# Interface variants of a minibinder against CwlK

The target was the peptidoglycan L-alanyl-D-glutamate endopeptidase CwlK from Aquimarina.

Target sequence: MGGITIAGLALLLRNQFQGPVWDPVSEERIKKLHPAVQAKARKFLNLAAKEGIYLRVTDGIRTFAEQEAIYAQGRTKPGEIVTDARGGQSYHNYGLAIDVVPMVNGQPNYDDDYIRISQIGKSLGFTWGGHFRRTDKPHFHLSFGFRIAELQNKVSKNELTNGFVNV

Starting minibinder sequence: MLKGKNLTKEELIKELRRLAAEEIPRRFPEGSARHLIGAALHIADLLEEGIPGFEAALLAEEEGIDNFDAESQAYFDEIFELAEQQ

Modelled complex:
Amino acid sequence: MGGITIAGLALLLRNQFQGPVWDPVSEERIKKLHPAVQAKARKFLNLAAKEGIYLRVTDGIRTFAEQEAIYAQGRTKPGEIVTDARGGQSYHNYGLAIDVVPMVNGQPNYDDDYIRISQIGKSLGFTWGGHFRRTDKPHFHLSFGFRIAELQNKVSKNELTNGFVNV
Amino acid sequence: MLKGKNLTKEELIKELRRLAAEEIPRRFPEGSARHLIGAALHIADLLEEGIPGFEAALLAEEEGIDNFDAESQAYFDEIFELAEQQ
Repeated sequence: MGGITIAGLALLLRNQFQGPVWDPVSEERIKKLHPAVQAKARKFLNLAAKEGIYLRVTDGIRTFAEQEAIYAQGRTKPGEIVTDARGGQSYHNYGLAIDVVPMVNGQPNYDDDYIRISQIGKSLGFTWGGHFRRTDKPHFHLSFGFRIAELQNKVSKNELTNGFVNV
Repeated sequence: MLKGKNLTKEELIKELRRLAAEEIPRRFPEGSARHLIGAALHIADLLEEGIPGFEAALLAEEEGIDNFDAESQAYFDEIFELAEQQ
């Protein structure tokens, strides 16, 4: 181990023993997603990393109240409009969506066009938010073939397992 | 609207653009028409780009759903059904 610091050795051994290539905060956000999404979210970040694209998960599950507060921006509260979805009208509200950002030199690069990132996400079945009319390039979700109204109905009928809609 | 039609993808793109240009403006008040036109044209554009029909319809619906009154929503639901077949 000549020339490797104690910290450098720790990082090397962590990588060799299958630690994730993403940051711990992103891993915590993935763990809170709908159970059906977690493996594909990890696969997405891994495939991107194989191409030298290091994604950070900047948002994941979002409560109905949090979504409603975001919806109010630019409507009943100051700021720009950033969503057309009220509480319960976003796949984030069901743990089915993530927002990602590529990290370049330790900094988030929100100016990326996300074209290559979107191709990777789509290959795993994610819908890319860059196709929204109000484009949202960081956004990716898995619908499992359900419309928002169907997800809302599952909640109202208590069709849940461990707090997540059955998909 | 074109209930029960068996359309190819190309025919559906053309029909969505016709609905946006001709039927929706004639049938709906200006506010409702604007949202339906936007949704129909967005689906047509996404289908033309090769996005699967269910996904294209979801993308249009998620962004516009709170802007549809009951009659507009019912009309969009018919568009959704046509698009998801692609």

Every structure and outcome here came from a computational prediction of the interface, and none was measured in a laboratory.

## The His131 and Phe132 patch

Round 1 changed binder histidine 42 to tyrosine. With the starting design as the baseline, the swap sharply lowered predicted affinity. His42, on helix 2, had hydrogen-bonded to the backbone of target His131 and rested against target Arg133. The variant could not be placed reliably on the target, so its contacts were unknown, but the longer tyrosine was probably unable to reproduce that bond.

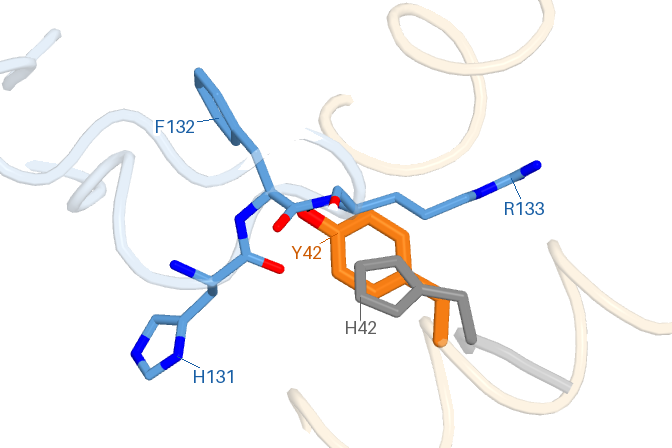
Histidine 42 to tyrosine, with the old side chain in gray, the new one in orange, and target His131, Phe132 and Arg133 in blue. The close-ups each come from a single predicted structure, whose polar contacts are dashed; the text counts only contacts that most of the models share.

Round 2 changed binder leucine 59 to phenylalanine. Once this swap was made, the binder was predicted to hold the target more loosely. Leu59, on helix 3, had nestled against target Thr127, His131 and Phe132, and no dependable binding mode emerged for its replacement. Both side chains are hydrophobic, which suggested that the size or shape of the ring was the difficulty. Leucine was retained.

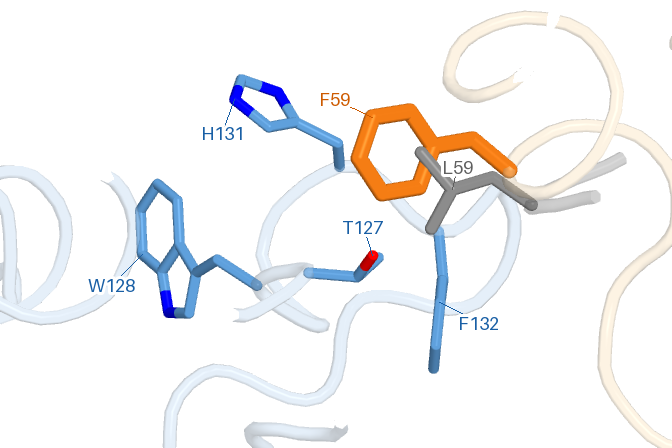
Leucine 59 to phenylalanine, beside target Thr127, Trp128, His131 and Phe132.

## The flanks at Arg147 and His131

Round 3 changed binder phenylalanine 76 to histidine. Per the model, this probably impaired recognition of the target severely. Phe76, on helix 4, had only grazed target Arg147, and the variant's placement was uncertain, so direct contacts did not explain the loss. One possibility was that phenylalanine supported the binder's own helical packing in a way that a more polar ring could not.

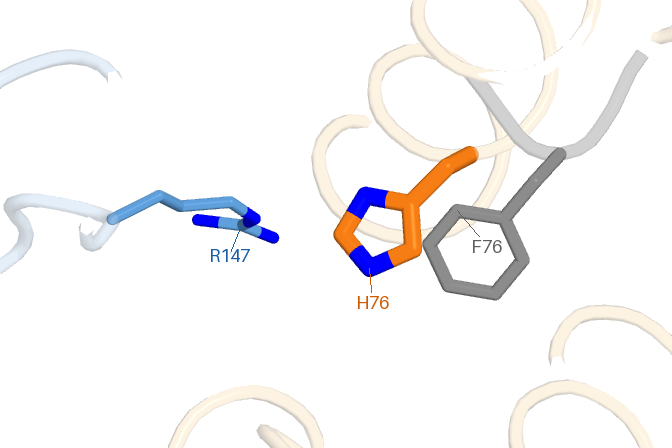
Phenylalanine 76 to histidine, shown with target Arg147.

Round 4 changed binder phenylalanine 54 to tryptophan. With tryptophan in place, the modelled binder appeared to underperform the baseline. Phe54, on helix 3, had lain against target Gly145 and Arg147. A flat ring suits such a surface, since glycine leaves the backbone exposed and arginine offers a long side chain to lean on. The variant gave no trustworthy complex, perhaps because the larger indole did not fit the same space.

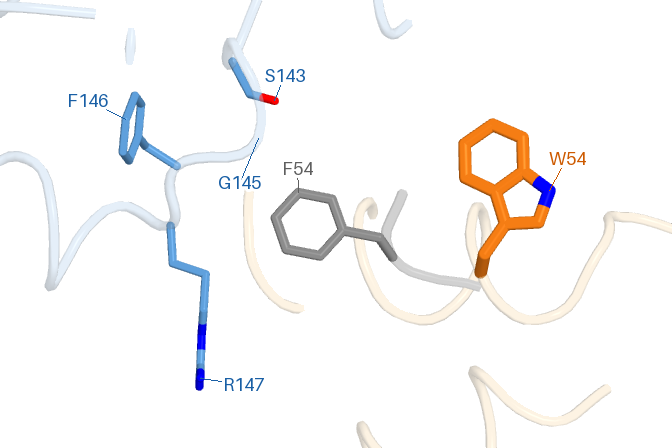
Phenylalanine 54 to tryptophan, near target Ser143, Gly145, Phe146 and Arg147.

Round 5 combined leucine 46 to valine with glutamate 49 to phenylalanine, both on binder helix 2. For this variant, the computed strength of binding shrank greatly. Leu46 had packed against target His131, which Glu49 only brushed, and the new contacts could not be established. Valine may have been too short to reach the histidine, or phenylalanine may have crowded it, but the two effects were not separable.

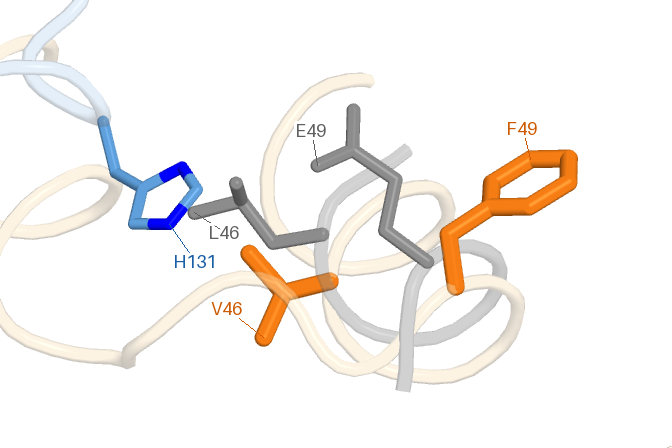
Leucine 46 to valine and glutamate 49 to phenylalanine, laid onto the earlier design's pose beside target His131.

Round 6 paired binder leucine 46 to histidine with glutamate 61 to glutamine. As for this pair, the design ended up binding far worse in the prediction, and the starting design remained the baseline. One swap put a polar ring where leucine had met target His131. The other removed the charge with which Glu61, on helix 3, had formed a salt bridge to target Arg147. Either could have been responsible, and there was no reliable structure to distinguish them.

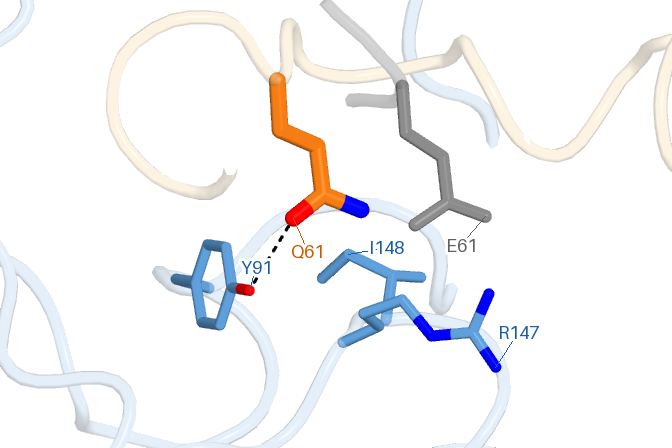
Glutamate 61 to glutamine, with target Tyr91, Arg147 and Ile148.

## The strand at His141 and the loops at Asp84 and Arg133

Round 7 changed leucine 58 to glutamate and glycine 64 to valine, both on binder helix 3. Relative to the baseline, the pair raised predicted affinity. Leu58 had leaned on target Arg147, whereas Glu58 hydrogen-bonded to target His141 and Ser143. Binder His42 also gained contact with target Phe132.

The carboxylate plausibly satisfied polar groups that leucine could not. Position 64 made no consistent target contact as either residue, although replacing a flexible glycine might have steadied the helix. Neither swap was tested alone, so the gain belonged to the pair, and both entered the baseline.

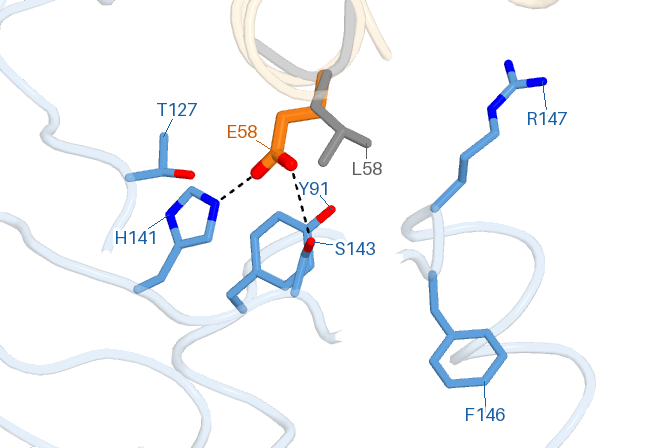
Leucine 58 to glutamate, among target Tyr91, Thr127, His141, Ser143, Phe146 and Arg147.

Round 8 changed binder glutamate 63 to asparagine. Once this swap was made, the binder was expected to bind more tightly. Glu63, on helix 3, had touched target Phe132 and Arg133 and hydrogen-bonded to the Arg133 backbone. Asn63 still lay against Arg133 but bonded instead to target Asp84. A neutral amide can donate a hydrogen bond to aspartate, which likely made it the more suitable neighbor.

The gain came despite apparent costs elsewhere. Binder Gly38 lost its backbone hydrogen bond to target Arg133, and binder Asp66 lost both its bond to target Tyr71 and its packing against target Arg86. Binder Glu62 also now sat near the like charge of target Asp84. Asn63 was carried forward.

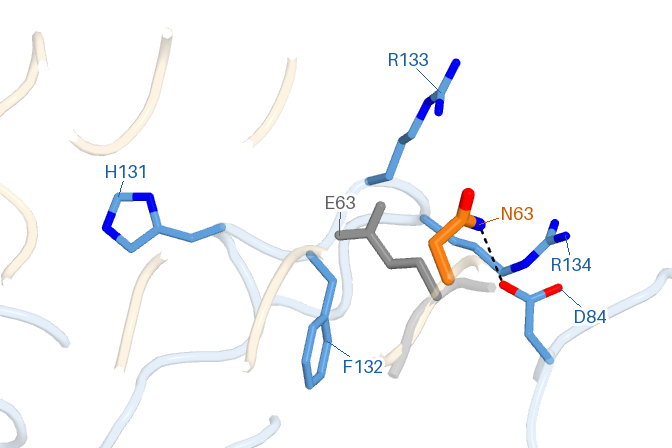
Glutamate 63 to asparagine, with target Asp84, His131, Phe132, Arg133 and Arg134.

Round 9 combined glycine 38 to tyrosine with histidine 42 to asparagine on binder helix 2. According to the model, the pair probably weakened recognition by a wide margin. Gly38 had made only glancing contact with target Arg133, while His42 had bonded to the backbone of target His131 and lain against Phe132 and Arg133. The variant's position on the target was unresolved. Tyrosine may have lacked room, and asparagine may have lacked the reach and packing surface of histidine. Neither was kept.

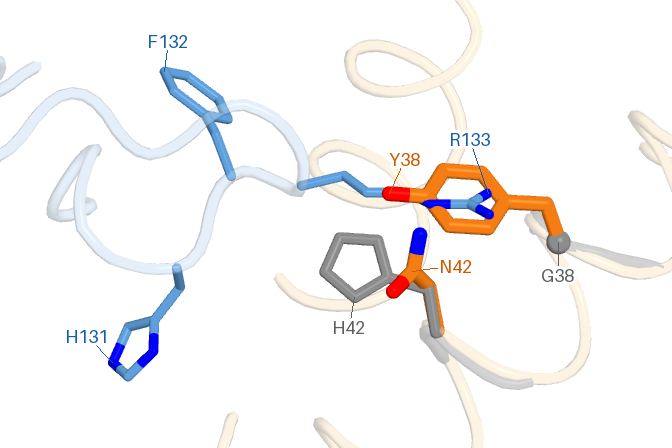
Glycine 38 to tyrosine and histidine 42 to asparagine, superimposed on the earlier design's pose with target His131, Phe132 and Arg133.

Round 10 changed binder asparagine 63 to glutamate and alanine 70 to proline. With both in place, the binder appeared to fall short of the baseline in predicted binding. Glu63 packed against target Phe132 and Arg133 and bonded to the backbone of Arg133 and Arg134, but it set a negative charge near target Asp84, where asparagine had made a hydrogen bond.

Binder Gly38 regained its bond to target Arg133, binder Asp66 again rested on target Arg86, and binder Glu62 was no longer close to Asp84, yet these changes evidently did not compensate. Position 70, on helix 4, had no persistent target contact before or after, although proline could have affected the helix itself. The baseline was unchanged.

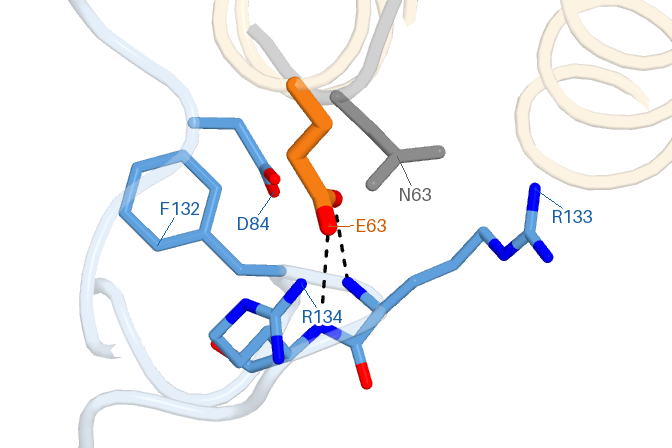
Asparagine 63 to glutamate, beside target Asp84, Phe132, Arg133 and Arg134.

## Along helix 3 and its neighbors

Round 11 changed binder glutamate 62 to glutamine and aspartate 66 to alanine. For this variant, the predicted strength of binding grew. Glu62, on helix 3, had contacted target Phe132 while lying near the negative charge of target Asp84. Gln62 kept the Phe132 contact, added packing against target Tyr91 and hydrogen-bonded to the backbone of target Gln89.

In the following binder loop, Asp66 had formed a salt bridge with target Arg86 in the baseline, whereas Ala66 tucked against target Tyr71 and Arg86. Binder Gly38 also recovered its backbone bond to target Arg133. Relief of repulsion and the new contacts may together have outweighed the lost salt bridge, though each swap's share was unknown. Both joined the baseline.

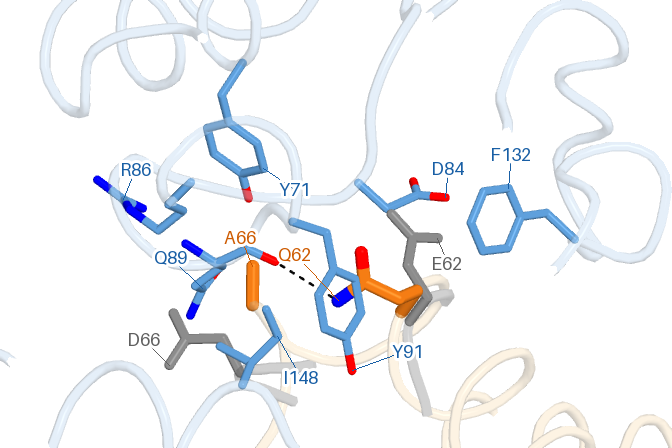
Glutamate 62 to glutamine and aspartate 66 to alanine, among target Tyr71, Asp84, Arg86, Gln89, Tyr91 and Phe132.

Round 12 paired binder phenylalanine 54 to methionine with asparagine 63 to tryptophan. As for these swaps, the design ended up with much poorer computed binding and was set aside. Phe54 had covered target Gly145, Phe146 and Arg147, while Asn63 had bonded to target Asp84 and touched Arg133. No convincing arrangement of the variant complex emerged. Trading a flat ring for a flexible chain could have loosened one end of helix 3, and the bulky indole could have obstructed the other.

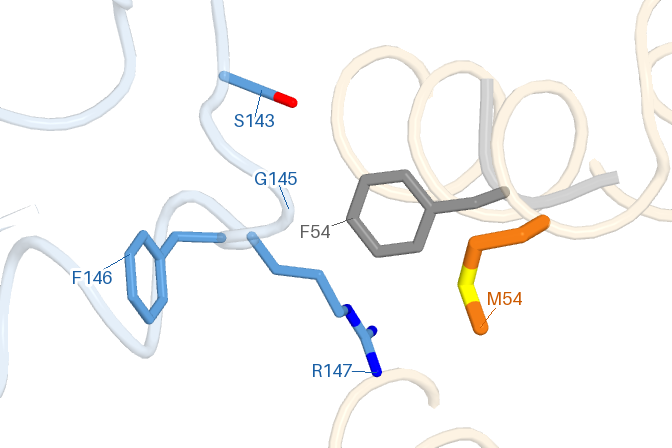
Phenylalanine 54 to methionine, laid onto the earlier design's pose near target Ser143, Gly145, Phe146 and Arg147.

Round 13 changed binder glutamate 58 to aspartate and glutamate 61 to arginine. Against the baseline, the pair greatly lowered predicted affinity, and neither swap was retained. By this stage Glu58 both packed against and hydrogen-bonded to target Tyr91 and His141, and Glu61 still paired with target Arg147. The variant's own contacts were uncertain. Aspartate, one methylene shorter, may have failed to reach those partners, while arginine would have replaced an attraction to Arg147 with a likely repulsion.

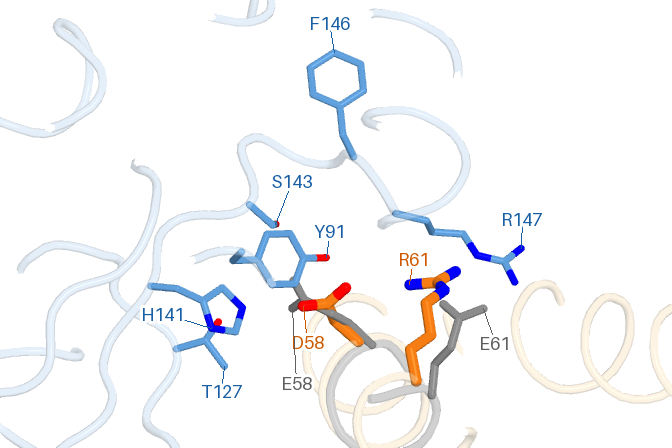
Glutamate 58 to aspartate and glutamate 61 to arginine, overlaid on the earlier design's pose with target Tyr91, His141, Ser143 and Arg147.

Round 14 changed binder asparagine 63 to glutamate on its own. Once glutamate was introduced, the modelled binder held the target more loosely. Glu63 contacted target Phe132 and Arg133 and bonded to the Arg133 backbone, but the bond to target Asp84 disappeared, as did the one from binder Gln62 to target Gln89. Together with round 8, this isolated a preference for asparagine over glutamate in two backgrounds, probably reflecting its ability to donate a hydrogen bond to Asp84. Asparagine stayed.

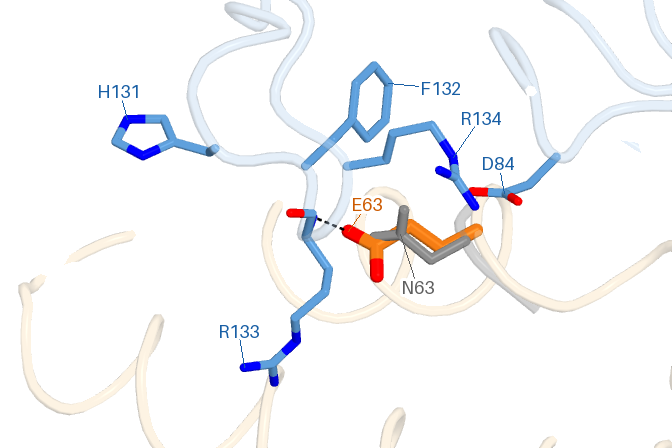
Asparagine 63 to glutamate, shown with target Asp84, His131, Phe132, Arg133 and Arg134.

Round 15 combined binder leucine 41 to glutamine with asparagine 63 to arginine. Per the model, recognition of the target probably suffered heavily. Leu41, on helix 2, had scarcely reached target Arg133, while Asn63 had engaged both target Asp84 and Arg133. The variant could not be positioned with confidence. Although arginine might have paired with Asp84, it would also have brought a long, positive side chain near target Arg133 and Arg134. Glutamine could separately have disturbed the binder's own packing, so the cause remained open.

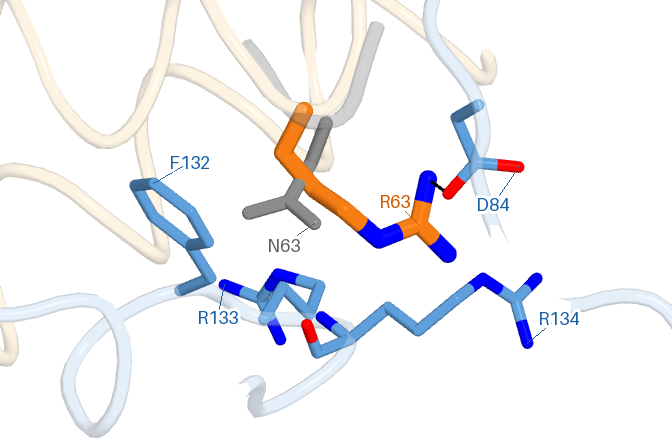
Asparagine 63 to arginine, near target Asp84, Phe132, Arg133 and Arg134.

## The whole interface

The best design overall was the round 11 variant, which was predicted to bind far better than the start. It carried leucine 58 to glutamate, glutamate 62 to glutamine, glutamate 63 to asparagine, glycine 64 to valine and aspartate 66 to alanine.

Final sequence: MLKGKNLTKEELIKELRRLAAEEIPRRFPEGSARHLIGAALHIADLLEEGIPGFEAAELAEQNVIANFDAESQAYFDEIFELAEQQ

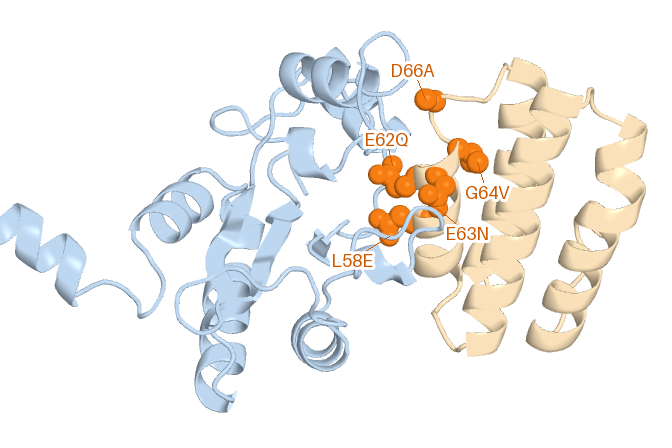
The whole final complex, with the target in pale blue, the binder in pale orange and the side chains that differ from the start as orange spheres.

The predictions favored a binder whose helix 3 matched the target's polar groups site by site. Glutamate suited binder position 58, facing target Tyr91 and His141, and position 61, which joined binder Asp77 in salt bridges to target Arg147. Near target Asp84 and Gln89, neutral amides were preferred to acids, with asparagine at binder position 63 and glutamine at 62, accompanied by a small alanine at 66 against target Tyr71 and Arg86. Of these preferences, only asparagine over glutamate at 63 was isolated by single swaps.

Around those polar contacts, the predictions favored keeping binder His42 for its bond to the target His131 backbone, aliphatic Leu59 against target Thr127, His131 and Phe132, and Phe54 over target Gly145 to Arg147. They disfavored bulkier aromatic replacements at all three positions, as well as histidine in place of binder Phe76. On the less specific evidence of paired swaps, they also favored keeping binder Leu46 against target His131 and avoiding bulk at 38 or 63, a shorter acid at 58, and loss of the negative charge at 61.